# Nanobody variants against the Nitunavirus tail assembly chaperone

Target, the Nitunavirus tail assembly chaperone: MSEEFIPLEDFEQEKTPEQREVEERQKQKKAIDRIVRGVNDVFEKNYKYEDLGWDFTVKIKMPNAIERGRIHATATRYLGGLFDFSNEYHRIVYTTLATLEVCGIDVPEELKAENLYHLDVAYKIGEDFIEWTQTFRV

Starting nanobody (VHH): QLQLVESGGGLVQAGGSMRLSCAASGLNPNFSLGWHRQAPGKQRELVAKIIAWFTFYDDSVKGRFTISRDNTKNTVYLQMNSLKVEDTAVYYCAASNFKRRDGPIYWGQGTQVTVSS

Modelled complex:
Amino acid sequence: MSEEFIPLEDFEQEKTPEQREVEERQKQKKAIDRIVRGVNDVFEKNYKYEDLGWDFTVKIKMPNAIERGRIHATATRYLGGLFDFSNEYHRIVYTTLATLEVCGIDVPEELKAENLYHLDVAYKIGEDFIEWTQTFRV
Amino acid sequence: QLQLVESGGGLVQAGGSMRLSCAASGLNPNFSLGWHRQAPGKQRELVAKIIAWFTFYDDSVKGRFTISRDNTKNTVYLQMNSLKVEDTAVYYCAASNFKRRDGPIYWGQGTQVTVSS
């Protein structure tokens, strides 16, 4: 069970009836969003690579059906039409770069396909994103 | 304990269809699922693999077989259409941790598919 709605630092005086009502509405809205599944879900994770001097956050919205098609088309374009003939490593790398292009939020410049030289960084992000998506009904 | 249980195999005429199911228990989100097959006297070979919503197929089954996954039931399926005698084999459900390249492959017990002419 998530603990997101039980802040321990909220040890203040009594809440008004209006404050309790607002909190309950927000709790209900968040529960409805989870039931709708993926509509407002955002993958978010911090990455640090001291050897590269990188410290950034990756944010990716859950791709819908159209966006998944655009991601596949974009990854195929990156690979010159040869996506279906590429090994699993490259499929994950270039699908991740395409995912960042189509569904990424405030994507760091070093992660854009034209700027990235360290493909293992994209691969690690891809693994983490895939793991995250597999907790949902997709 | 990771467990993989296949079902749905049997005898089918060439040109027919069959759907295999694999119920997985003890699976976590960092696992990929797939199907392999082993014909008599041959090595076990990959048939299809699914990672999230991405699918991978052996060339011999492309266009005829479809892998799918239902994460709410922890079940993977293999829909086999336009079956050929050459598809006769024991079919194995397989799981592997895609975050551990050198990790083991976990196998089910297998289910026999026999395609008659």

The site is mostly helical. Target E127, D128 and E131 form an acidic patch beside I130 and Q134, facing the binder's CDR1 and CDR3 loops, while CDR2 also reaches target P63, R68, E88, R91 and T95. Numbering is sequential along each chain and follows no antibody scheme.

All structures and binding outcomes here are computational estimates, and none has been measured. Each step modifies the incumbent, the best design so far.

## Step 1: P to R at position 29

In CDR1, P29 rests against target E131, Q134 and T135, and its backbone hydrogen-bonds to Q134. Arginine is predicted to bind far worse, and the variant has no reliable pose. Acidic neighbors might seem to invite a positive charge, but the compact, rigid proline probably matters more.

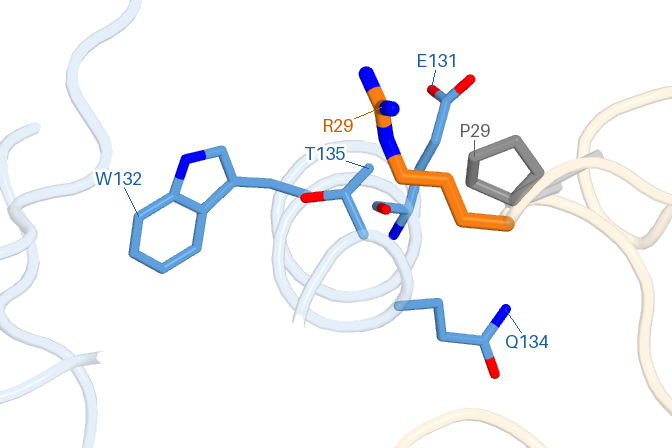
P to R at position 29, overlaid on the earlier pose, with the old side chain gray, the new one orange and target E131, W132, Q134 and T135 blue. Throughout, dashed lines are the polar contacts of just the one model drawn; the text follows the consensus of the predictions, so the two can differ.

## Step 2: F to P at position 98

The ring of F98, in CDR3, lies across target E127, I130 and E131. Computed binding goes down with proline. Its placement is uncertain, but it likely gives up aromatic packing and may distort the loop.

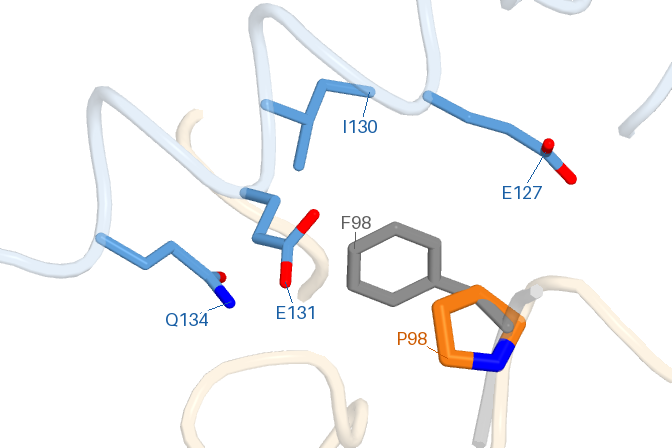
F to P at position 98, overlaid on the earlier pose near target E127, I130 and E131.

## Step 3: W to S at position 53

In CDR2, W53 nestles among target P63, R68, F129, T133 and V138. The change is predicted to destabilize the complex greatly. No dependable pose emerges, and serine is presumably too small and polar to fill this largely hydrophobic space.

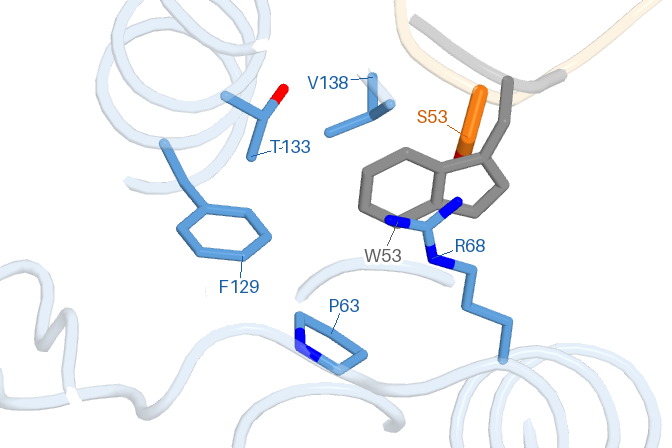
W to S at position 53, overlaid on the earlier pose among target P63, R68, F129, T133 and V138.

## Step 4: A to L at position 52

Binder A52 touches target I130 and makes a backbone hydrogen bond to target Q134. Leucine comes out far behind in the prediction. The new contacts cannot be trusted, but a backbone this close to the target probably leaves little room for bulk.

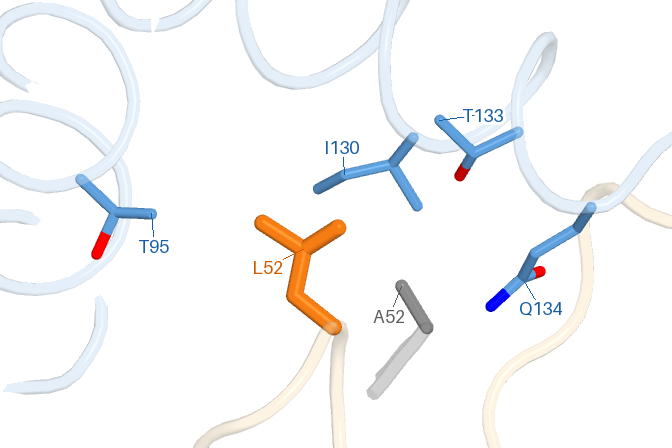
A to L at position 52, with target T95, I130, T133 and Q134.

## Step 5: A to S at position 52, F to D at position 56, F to H at position 98

Binder A52 meets target I130 and Q134, binder F56 leans on target R91, and binder F98 covers target E127, I130 and E131. Together the changes are predicted to weaken binding sharply, leaving the pose unresolved. Losing nonpolar surface may be the cause, though no single change can be blamed.

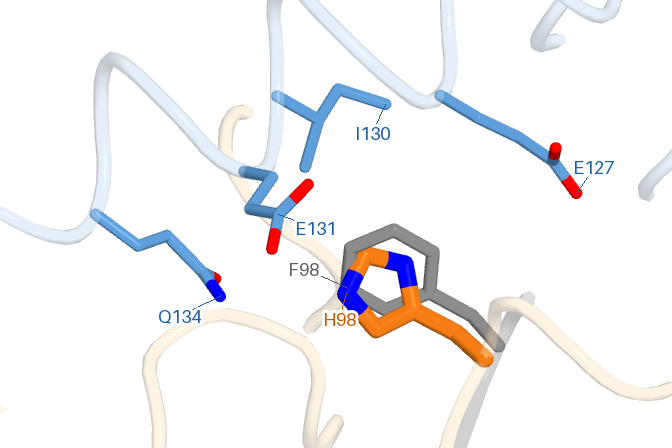
F to H at position 98, overlaid on the earlier pose beside target E127, I130, E131 and Q134.

## Step 6: N to Y at position 30

Binder N30 sits against target E131. The tyrosine variant is predicted to bind worse. A large ring may fit poorly here, but there is no reliable geometry to confirm that.

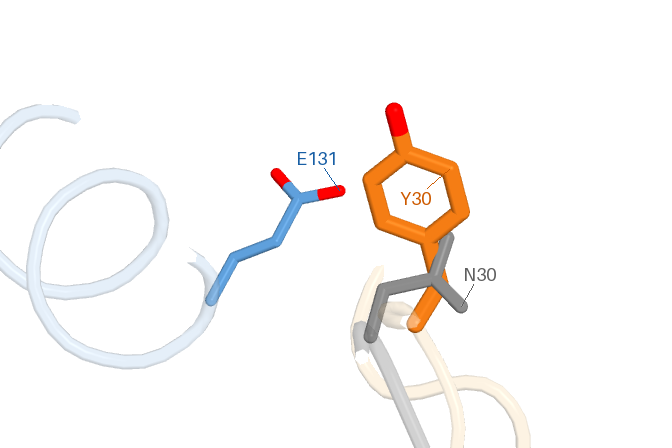
N to Y at position 30, overlaid on the earlier pose next to target E131.

## Step 7: F to W at position 31, I to T at position 51, W to Y at position 53

The backbone of binder F31 hydrogen-bonds to target Q134, binder I51 contacts target E88 and I130, and binder W53 fills the space by target P63 and F129. Computed binding goes down steeply, and the starting design remains the incumbent. The variant cannot be placed with confidence. Reduced packing in CDR2 or added bulk in CDR1 could each contribute.

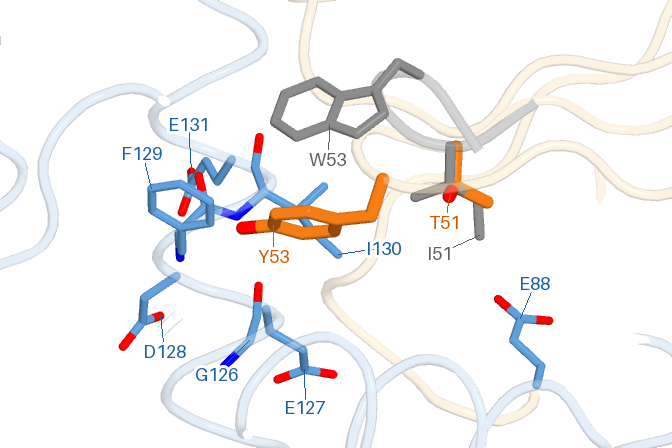
W to Y at position 53 and I to T at position 51, overlaid on the earlier pose near target E88, F129 and I130.

## Step 8: N to K at position 30, A to G at position 52, K to R at position 99

Binder N30 touches target E131, and binder A52 meets target I130 and Q134. In CDR3, K99 lies along target E127 and forms salt bridges with target D128 and E131, close to the like charge of target K124. The combination comes out ahead in the prediction and becomes the incumbent.

In a shifted pose, R99 keeps the lysine's contacts and adds a salt bridge to target E127 and a hydrogen bond to its backbone. Binder K30 only grazes target E131, while G52 keeps the bond to target Q134 but loses the packing. Framework R69 gives up a hydrogen bond to target Q134 and nears the positive target R137. Arginine's broad charged group plausibly suits the acidic patch, but its share of the gain is not isolated.

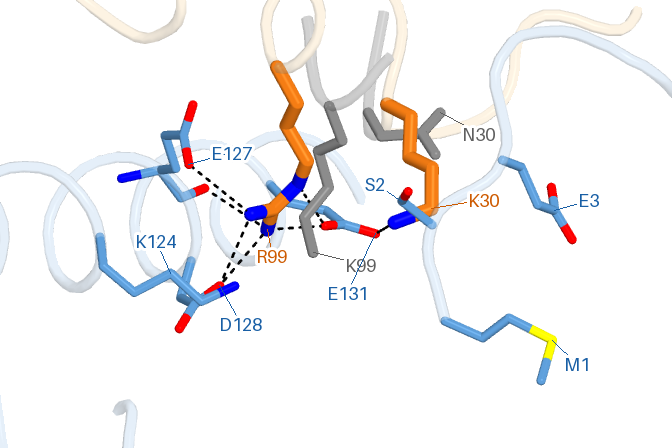
K to R at position 99 and N to K at position 30, with the old binder overlaid on the new pose near target K124, E127, D128 and E131.

## Step 9: R to Y at position 100

R100, in CDR3, has no lasting contact with the target. Computed binding is essentially unchanged, so arginine stays. Tyrosine finds no steady partner either, which may explain the tie, although binder R69 regains its bond to target Q134 and moves away from target R137.

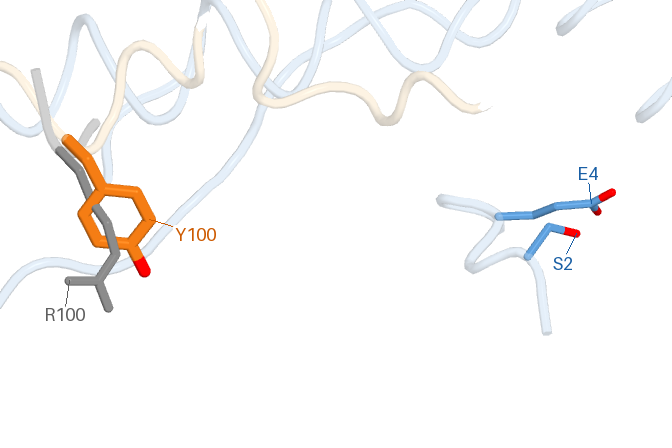
R to Y at position 100, with target S2 and E4.

## Step 10: K to H at position 30, S to Y at position 32, I to W at position 105

Binder K30 brushes target E131, while binder S32 and I105 make no consistent contact. This set comes out behind in the prediction, without a trustworthy pose. The added rings may crowd the loops, but the contacts offer no clear explanation.

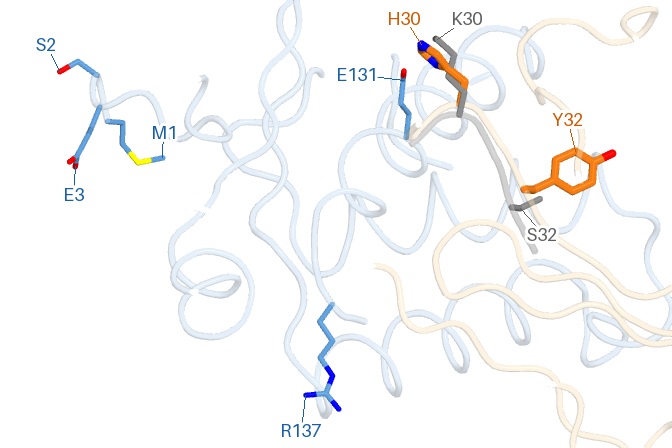
K to H at position 30 and S to Y at position 32, with target M1, S2, E3, E131 and R137.

## Step 11: F to L at position 31

Binder F31 engages the target through a backbone hydrogen bond to Q134. Leucine is predicted to strengthen binding and is carried forward. The pose adjusts, and the L31 backbone now bonds to target R137 as well as Q134. A smaller side chain may let CDR1 settle more comfortably.

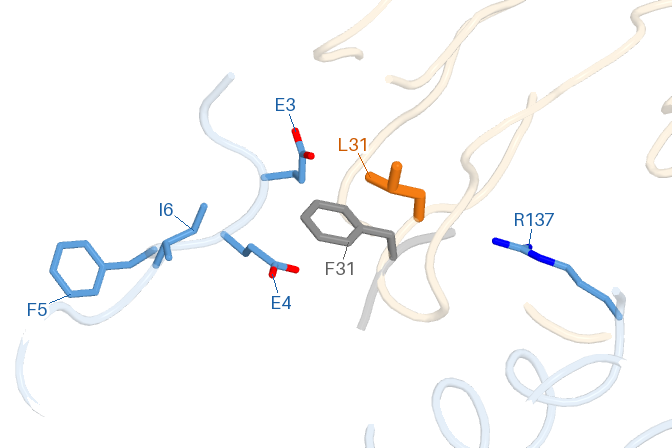
F to L at position 31, with target E3, E4, F5, I6 and R137.

## Step 12: F to H at position 98

Binder F98 still spans target E127, I130 and E131, and histidine now comes without other changes. It is predicted to weaken binding. H98 touches the same residues in a shifted pose, which suggests that a smaller, more polar ring is a poorer match for target I130 and the carbon stems of the glutamates.

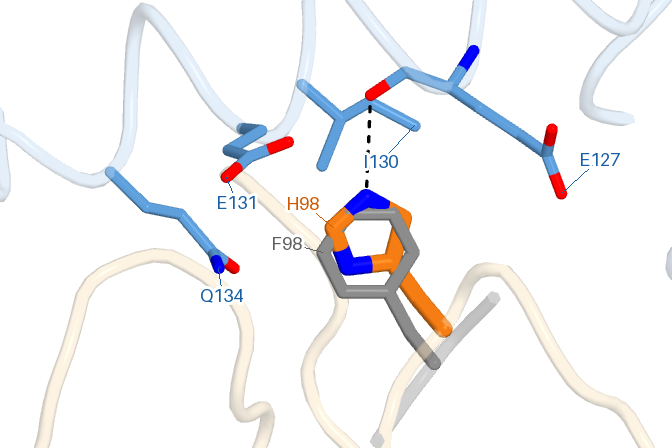
F to H at position 98, with target E127, I130, E131 and Q134.

## Step 13: F to M at position 54

In the incumbent's CDR2, F54 presses against target T95 and I130. Methionine is predicted to stabilize the complex, and this variant takes over. The binder repositions, with M54 against target R91 and I92, and binder R101 loses a hydrogen bond to target Y123. A flexible hydrophobic chain may follow this helix better than a rigid ring does.

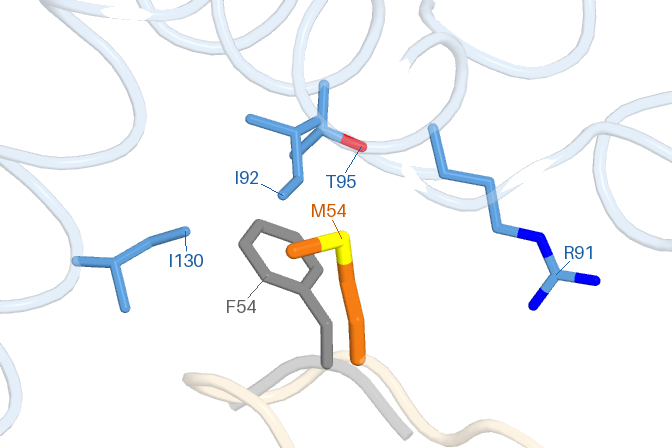
F to M at position 54, with target R91, I92, T95 and I130.

## Step 14: I to V at position 105

I105, in CDR3, now contacts target F5. Valine comes out about level in the prediction and is not kept. The shorter side chain loses that contact while binder R101 recovers its hydrogen bond to target Y123, so the effects may cancel.

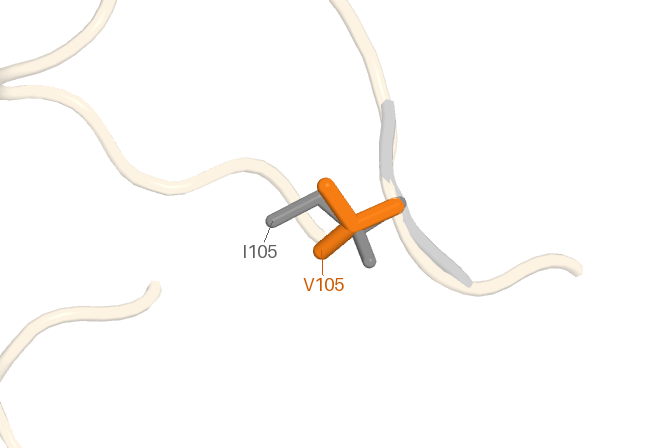
I to V at position 105, with the old binder overlaid on the new pose and no target residue near enough to draw.

## Step 15: P to K at position 29, R to E at position 99, Y to H at position 106

Binder P29 rests on target E131, Q134 and T135, binder R99 pairs with the acidic patch, and binder Y106 skims target E3. The variant is predicted to bind much worse.

E99 loses the salt bridges and puts a negative charge beside target D128 and E131. Binder K29 keeps its backbone bond to target Q134 but no longer packs there, and H106 has no stable contact. As the pose moves, binder S32 loses a hydrogen bond to target Q134, and M54 trades target R91 and I92 for I130. Charge repulsion is a likely contributor, though the changes are not separated.

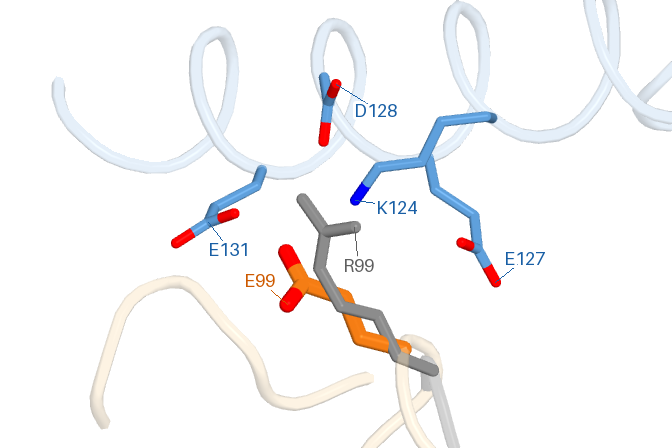
R to E at position 99, with target K124, E127, D128 and E131.

## Step 16: G to L at position 52, F to Y at position 98, Y to A at position 106

The backbone of binder G52 bonds to target Q134, binder F98 covers target E127, I130 and E131, and binder Y106 lightly meets target E3. Computed binding goes far down, and no reliable pose is found. Crowding at position 52 would agree with step 4, but the other changes may also cost something.

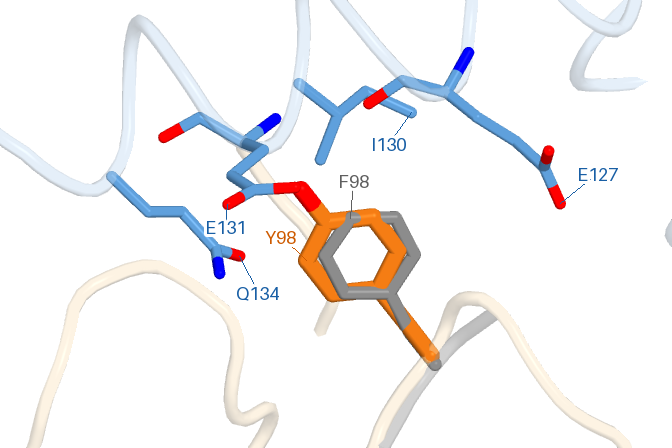
F to Y at position 98, overlaid on the earlier pose near target E127, I130 and E131.

## Step 17: K to S at position 30

Binder K30 lies against target E131 in the incumbent. Serine is predicted to bind about equally well, and lysine is retained. S30 just reaches target E131 and Q134 in a shifted pose, and binder S32 loses its bond to Q134. A positive charge at position 30 therefore seems dispensable.

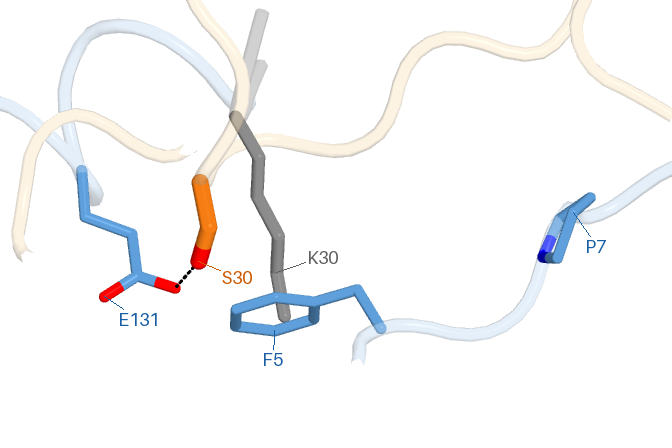
K to S at position 30, with target F5, P7 and E131.

## The highest-ranked design

The best design is the variant from step 13: QLQLVESGGGLVQAGGSMRLSCAASGLNPKLSLGWHRQAPGKQRELVAKIIGWMTFYDDSVKGRFTISRDNTKNTVYLQMNSLKVEDTAVYYCAASNFRRRDGPIYWGQGTQVTVSS

It carries N to K at position 30, F to L at position 31, A to G at position 52, F to M at position 54 and K to R at position 99. It is predicted to bind far better than the start, with moderate confidence in the modelled interface.

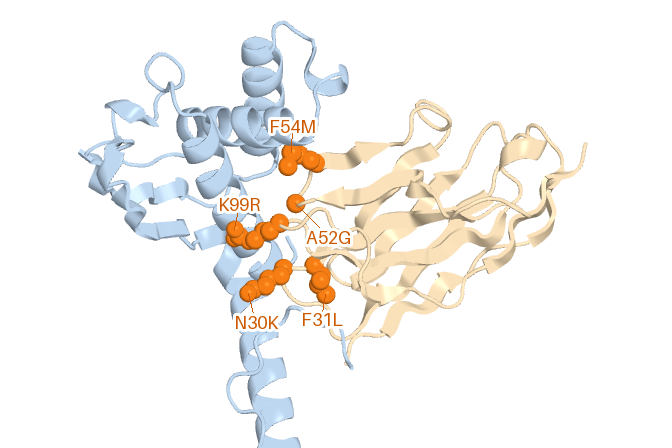
The final complex, with the target pale blue, the binder pale orange and the side chains that differ from the start as orange spheres.

## What this target wants from a binder

The predictions favor a binder centered on the target helix that carries E127 to T135. Its acidic patch suits a positive side chain at binder position 99, arginine in the best design, with phenylalanine beside it at 98. Target Q134 is a hydrogen-bonding hub for binder S32 and the backbones of positions 29, 31 and 52. Around it, the favored choices are proline at 29, leucine over phenylalanine at 31, and glycine or alanine at 52.

In CDR2, the predictions favor tryptophan at 53 against target P63, R68 and T133, and methionine at 54 against target R91 and I92. The best design also retains the hydrophobic I51 and F56 and a salt bridge from K49 to target E88, though none is tested alone. Serine at binder position 30, tyrosine at 100 and valine at 105 make little computed difference.

The binder substitutions to avoid, by prediction, are arginine at 29, tyrosine at 30, leucine at 52, serine at 53, and proline or histidine at 98. A negative charge at 99 also looks unfavorable, though that evidence comes from a combined change.